User: What chemical problem does this site on sporulation initiation phosphotransferase F pose for a nanobody?

Target: MKGKVLIVDDQFGIRILLNEVLQKEGYDTYQAANGVHALEIVTKYSPDLVLLDMKIPGMDGIEILKRMKVIDPDIRVIIMTAYGELDMIQEAKELGALTHFAKPFDIDDIRAAVKKYIPISTN

Starting nanobody: QVQLQESGGGLVQAGGSLRLSCAASGNIRSILFTGWYRQAPGKEREFVAGISSRGSTYYADSVKGRFTISRDNAKNTVYLQMNSLKPEDTAVYYCAVLIYENKGKIIVAEYWGQGTQVTVSS

Folding the sequences together gives this model.
Amino acid sequence: MKGKVLIVDDQFGIRILLNEVLQKEGYDTYQAANGVHALEIVTKYSPDLVLLDMKIPGMDGIEILKRMKVIDPDIRVIIMTAYGELDMIQEAKELGALTHFAKPFDIDDIRAAVKKYIPISTN
Amino acid sequence: QVQLQESGGGLVQAGGSLRLSCAASGNIRSILFTGWYRQAPGKEREFVAGISSRGSTYYADSVKGRFTISRDNAKNTVYLQMNSLKPEDTAVYYCAVLIYENKGKIIVAEYWGQGTQVTVSS
Repeated sequence: MKGKVLIVDDQFGIRILLNEVLQKEGYDTYQAANGVHALEIVTKYSPDLVLLDMKIPGMDGIEILKRMKVIDPDIRVIIMTAYGELDMIQEAKELGALTHFAKPFDIDDIRAAVKKYIPISTN
Repeated sequence: QVQLQESGGGLVQAGGSLRLSCAASGNIRSILFTGWYRQAPGKEREFVAGISSRGSTYYADSVKGRFTISRDNAKNTVYLQMNSLKPEDTAVYYCAVLIYENKGKIIVAEYWGQGTQVTVSS
């Protein structure tokens, strides 16, 4: 078992695209369209890695990141942001985000980052 | 670059029908997915229906059996046929596309329309 990845993005097409890419790499995948649902999934399924879109309308991405770390201090988070969001990126890194990606994004970079940062399973 | 124009919104009585259109122009050969989303005042934007470039269709549970998504490739237009409308369907409806670009890398970009109002009265 390669690990559990949660994809958080309100764009349905992005969720199904990344779900397919990551499932083909052998990960178990979960999807959430908003931060509230993402927190429910973190609580219920304990994903190893979260891809968190900070651009979701109506969502305070920094607050969601904080709450994820309260629920699971060991959870690994990669954020996705708009180009030029330097202050948000720095704040997320101070809260423990591993790295960031801008949108538009390169699929190969996402695949490589998940492989790099996901914990290695003993299974 | 892709430009999206939604149309077909308006005021309708409960039980009525509307057809929304999302016309795409620009670099449309690379569209992977077209979706409809809606946002009511004070609520989060939610997925309604979508269609992939290969023709697979997807629906939110709340609209299954009432809404139908379709595509006319000759007109580069995606339609959302909304039947048996309820007051709960009142929202601004947005069209969005997911674009694949190959410029030495596989780049994924998203574009959103301006929205069209749908109001369902009792």

Reply: A binder has to cover a greasy helix face, the target's F12, G13, I14, I16 and L17, while accommodating polar loop residues beside it, including Q11, K103 and D106. Every structure and binding outcome here comes from computation, not experiment. Numbering is sequential along each chain, with no antibody scheme.

User: The starting nanobody is the reference, meaning the best design so far. What does I106L+E110W do to it?

Reply: It is predicted to bind far worse. In the reference, the binder's I106 lies against the target's I107, sharing a backbone hydrogen bond, and its E110 forms a salt bridge with the target's K103. Tryptophan cannot supply that charge, but the variant has no reliable pose to show what happens.

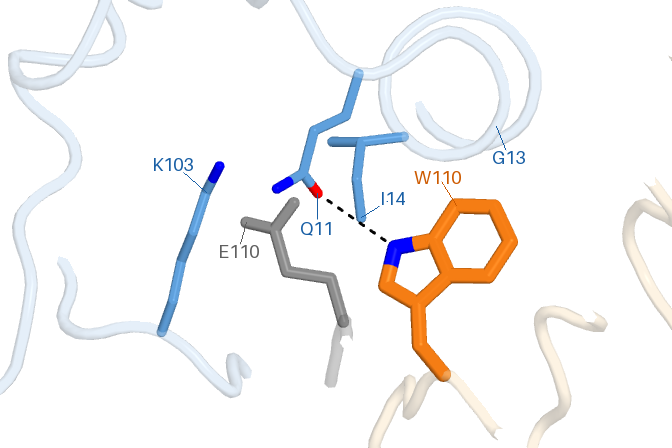
E110W near the target's Q11, G13, I14 and K103, with the old side chain gray, the new one orange and target residues blue. In every panel, a dashed line is a polar contact in that particular model; some don't hold up in repeat predictions, and the text doesn't count them.

User: And K105Y+E110W?

Reply: This also underperforms badly in silico. The binder's K105, in CDR3, normally rests on the target's D106. The new pose is again uncertain, and the shared E110W is a suspect, though it never appears alone.

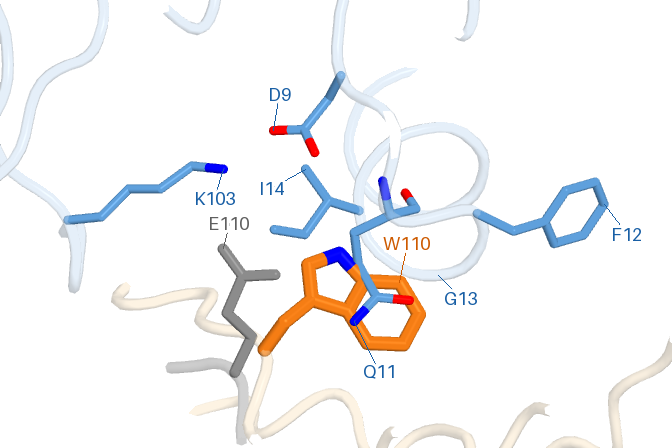
E110W, with the variant overlaid on the earlier design's pose, near the target's D9, Q11, F12, G13, I14 and K103.

User: What about L32Y+K105R?

Reply: The pair is predicted to bind better and becomes the reference. In CDR1, L32 has no lasting contact, whereas tyrosine reaches the target's L17. Arginine still touches the target's D106 and adds salt bridges to D106 and D109, plausibly because its broad charged tip suits clustered acids. Either change could account for the gain.

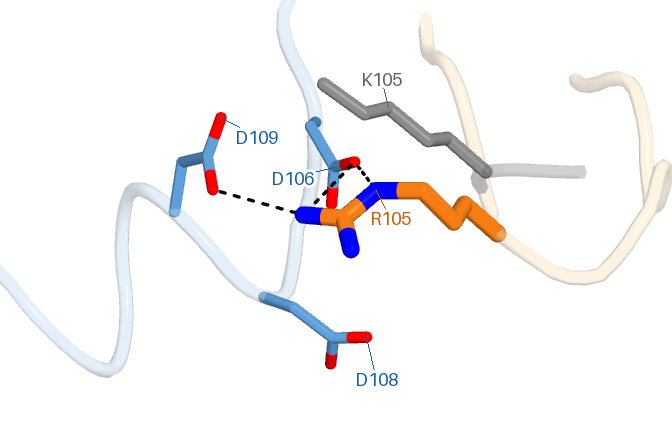
K105R beside the target's D106, D108 and D109.

User: How does Y58E+E110K fare?

Reply: It is expected to hurt severely, and no dependable pose emerges. CDR2 loses the ring covering the target's F12 and I16. The binder's E110 sits near the target's acidic D9 and D53, so reversing its charge might seem attractive, but lysine cannot pair with the target's K103.

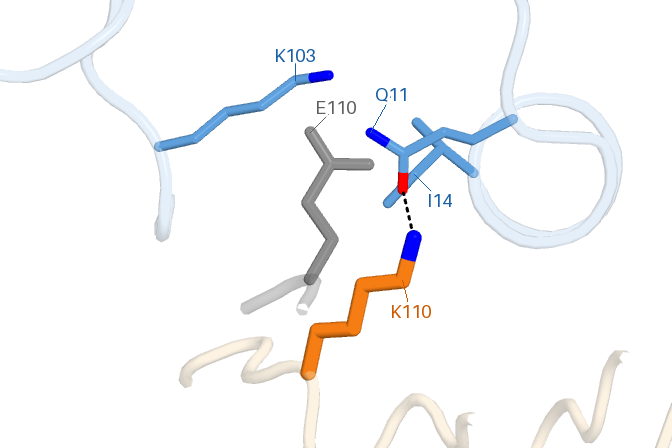
E110K near the target's Q11, I14 and K103.

User: What happens with F33I+I106L?

Reply: It underperforms by a wide margin in silico. The binder's F33 spans the target's F12, G13 and I16, while isoleucine misses I16. Leucine preserves the contacts with the target's I107, so suspicion falls on losing the ring, without proof.

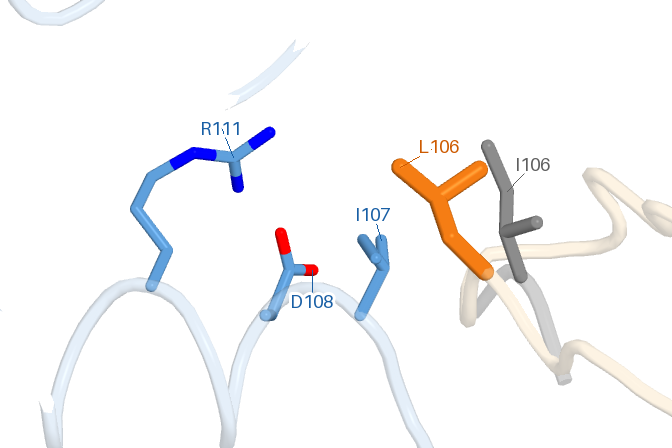
I106L near the target's I107, D108 and R111.

User: And Y58L+L98M?

Reply: Predicted binding is far worse. Leucine at 58 holds the target's F12 but loses I16. Methionine in CDR3 keeps the target's I14 and trades G13 for Q11, while the binder's Y32 leaves the target's L17. Thinner coverage of the helix may be the cost.

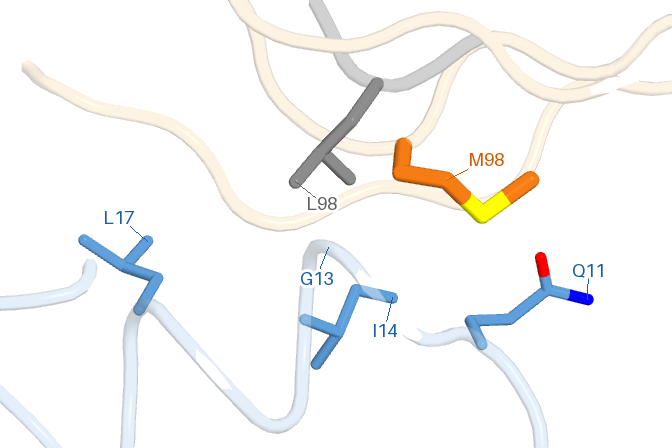
L98M among the target's Q11, G13, I14 and L17.

User: What does I107R+E110Y do?

Reply: It is expected to hurt. Arginine keeps the isoleucine's contact with the target's D106 and adds a salt bridge. Tyrosine meets the target's Q11 and I14 and hydrogen bonds to the G13 backbone. However, the bridge to K103 disappears, as does the bond from the binder's framework Y37 to Q11, and these losses seem to weigh more.

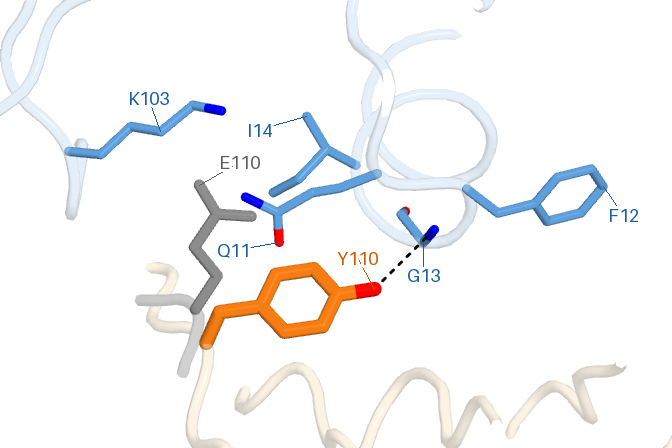
E110Y near the target's Q11, F12, G13, I14 and K103.

User: How about F33T+E110Y?

Reply: This is predicted to bind much worse. Tyrosine again settles against the helix while the same links to the target's K103 and Q11 vanish. Threonine, lacking phenylalanine's reach, retains the target's F12 and G13 but not I16.

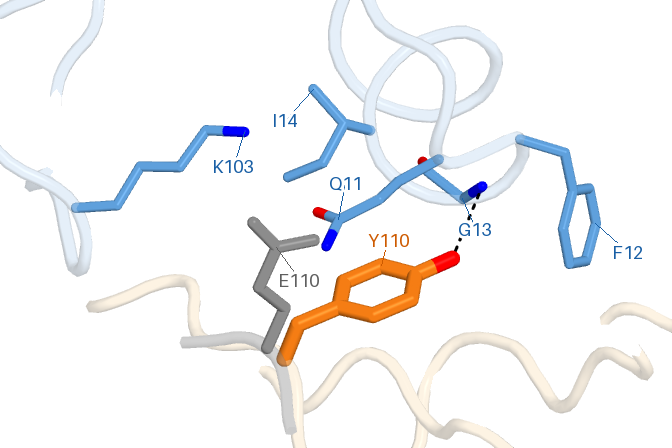
E110Y beside the target's Q11, F12, G13, I14 and K103.

User: And F33S+L98G?

Reply: The variant underperforms in silico. Two hydrophobic side chains leave the helix: serine only grazes the target's G13, and glycine makes a backbone hydrogen bond to Q11. The binder shifts, bringing its I99 and V108 onto the target's I14, which may partly compensate, but its Y32, Y37 and R105 all lose contacts.

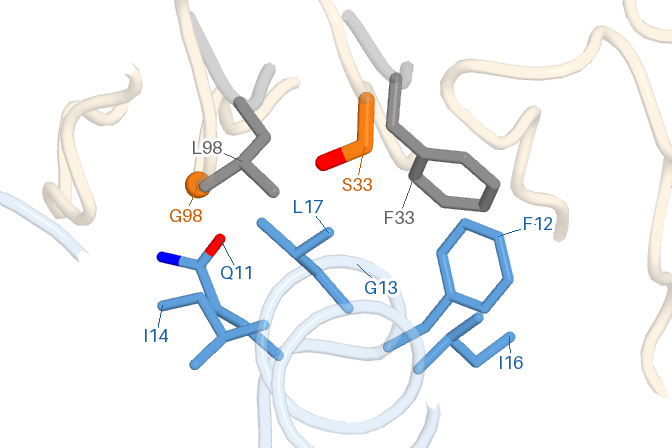
L98G and F33S against the target's Q11, F12, G13, I14, I16 and L17.

User: What comes of L98I+I106P?

Reply: It outperforms the reference in silico and replaces it. Isoleucine keeps the target's G13 and I14 and adds Q11. Proline preserves the backbone bond to the target's I107 and extends its packing to D106 and D108. Its ring may also steady CDR3, though the two contributions cannot be separated.

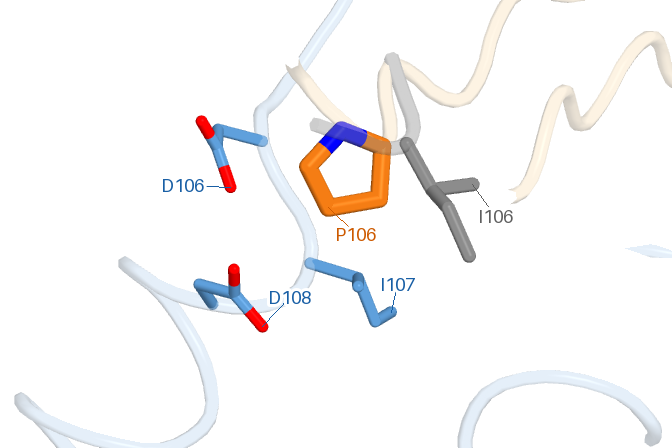
I106P beside the target's D106, I107 and D108.

User: What about Y58S+I107Y?

Reply: Binding is predicted to be worse. Serine keeps the target's F12 but falls short of I16. The binder's I107 lies along the target's P104, F105 and D106, whereas tyrosine touches only D106, perhaps fitting that loop poorly. The binder's R105 also loses its bridge to D106.

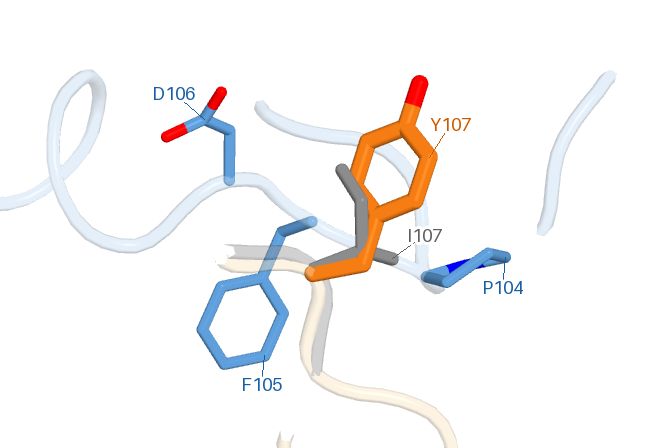
I107Y near the target's P104, F105 and D106.

User: And Y100F+I107L?

Reply: It performs about the same in silico, so the reference stays. Phenylalanine in CDR3 keeps the target's L17 but loses its I107, and leucine keeps the target's P104 and D106 but loses F105. The binder's P106 also sheds contacts, including its backbone bond. Why these losses cost so little is unclear.

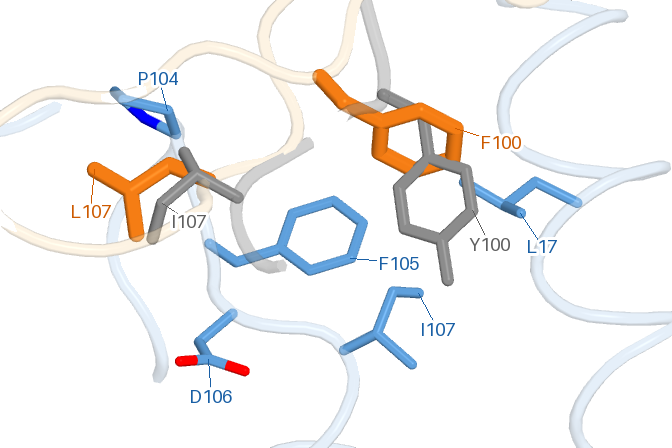
I107L and Y100F near the target's L17, P104, F105, D106 and I107.

User: How does S52L+A109E do?

Reply: It is expected to help, and both changes enter the reference. In CDR2, leucine brushes the target's I16, where serine has no stable contact. Glutamate sits more fully on the target's P104 than alanine does, and the binder's E110 gains packing on Q11. Yet the binder's Y32 and F33 leave I16 and its R105 loses the D106 bridge, so contacts only partly explain the gain.

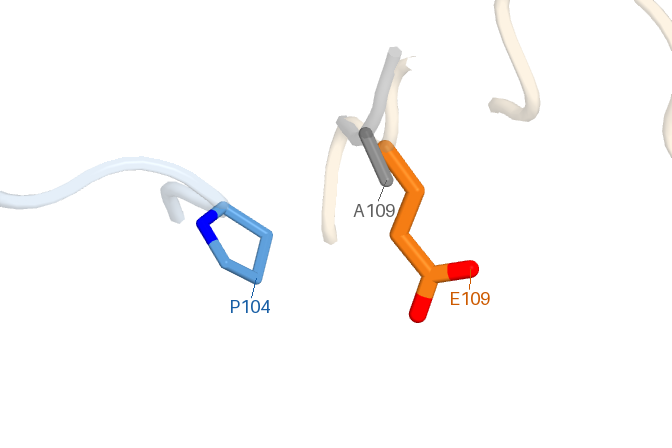
A109E beside the target's P104.

User: What about N102S+E110L?

Reply: It is predicted to bind worse. The binder's position 102 has no sustained contact either way. Leucine still touches the target's Q11, but cannot reproduce glutamate's hydrogen bond to it or the bridge to K103. The binder's Y37 and I98 also let go of Q11.

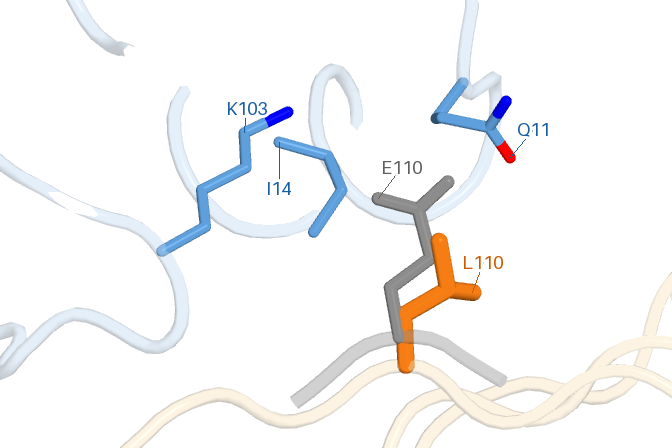
E110L near the target's Q11, I14 and K103.

User: And I99A+E110L?

Reply: This underperforms in silico too. Neither residue at the binder's position 99 holds the target. The same links to the target's Q11 and K103 disappear, and a restored bridge from the binder's R105 to the target's D106 apparently cannot offset them.

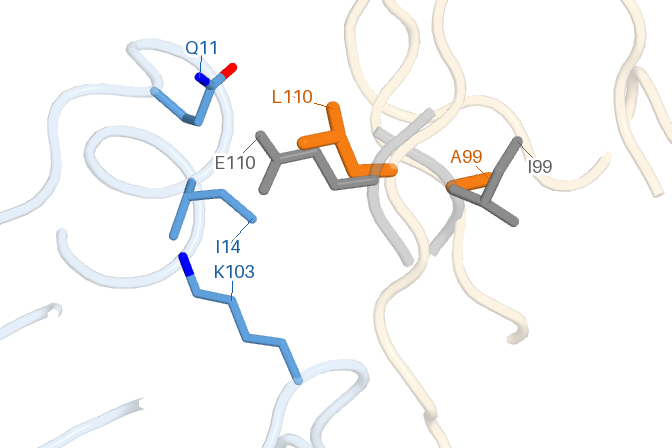
E110L and I99A, with the target's Q11, I14 and K103.

User: What does E101I+E110L do?

Reply: It is expected to hurt greatly. The binder's position 101 stays clear of the target, so contacts do not explain the steeper drop. The polar links to the target's Q11 and K103 are lost again. Their recurring loss with different partner changes implicates E110L.

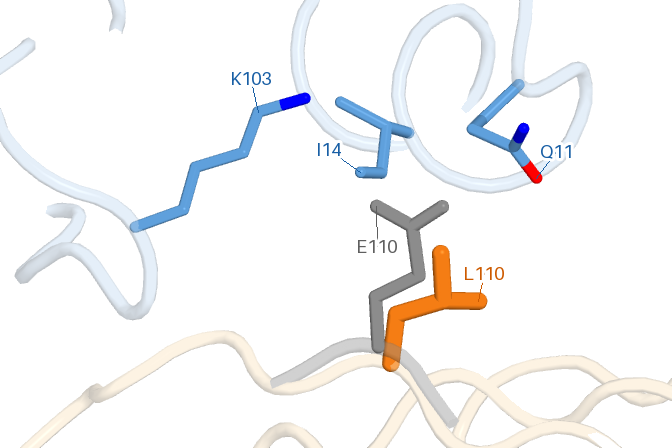
E110L beside the target's Q11, I14 and K103.

User: Which design is best overall?

Reply: The one carrying L32Y+S52L+L98I+K105R+I106P+A109E. It is predicted to bind far better than the start, with a confidently modelled interface.

Final nanobody: QVQLQESGGGLVQAGGSLRLSCAASGNIRSIYFTGWYRQAPGKEREFVAGILSRGSTYYADSVKGRFTISRDNAKNTVYLQMNSLKPEDTAVYYCAVIIYENKGRPIVEEYWGQGTQVTVSS

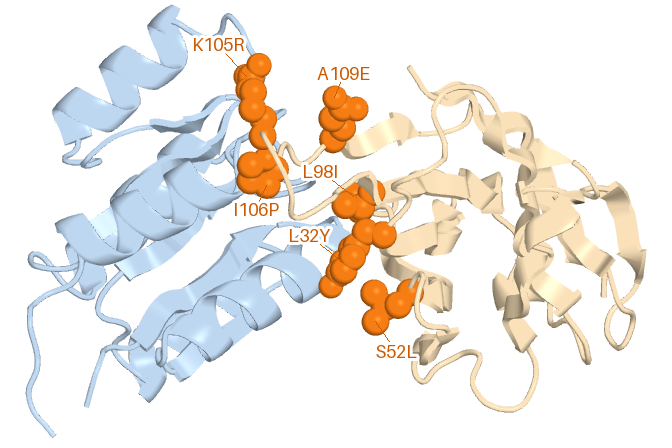
The final complex, with the target pale blue, the binder pale orange and side chains that differ from the start as orange spheres.

User: So what does this target want from a binder?

Reply: The predictions favor hydrophobic cover for the helix, with polar partners at its edges. The binder's aromatic F33, Y37, F47 and Y58 gather around the target's F12, while branched I98 covers G13 and I14. Its Y32 and Y100 meet the target's L17, and its Y32 and R54 engage the target's E20.

Along the target's loop from P104 to D108, the binder's P106 and V108 supply backbone hydrogen bonds, with an aliphatic residue between them and E109 against the target's P104. Arginine at binder position 105 accompanies a gain, although its salt bridges do not persist.

The most consistent preference is glutamate at binder position 110, pairing with the target's K103 and sharing Q11 with the binder's Y37. Avoid aromatic, aliphatic or positive replacements there, and avoid removing the rings at binder positions 33 and 58. Every such variant is predicted to bind worse, though each carries a second change, so these preferences remain inferences.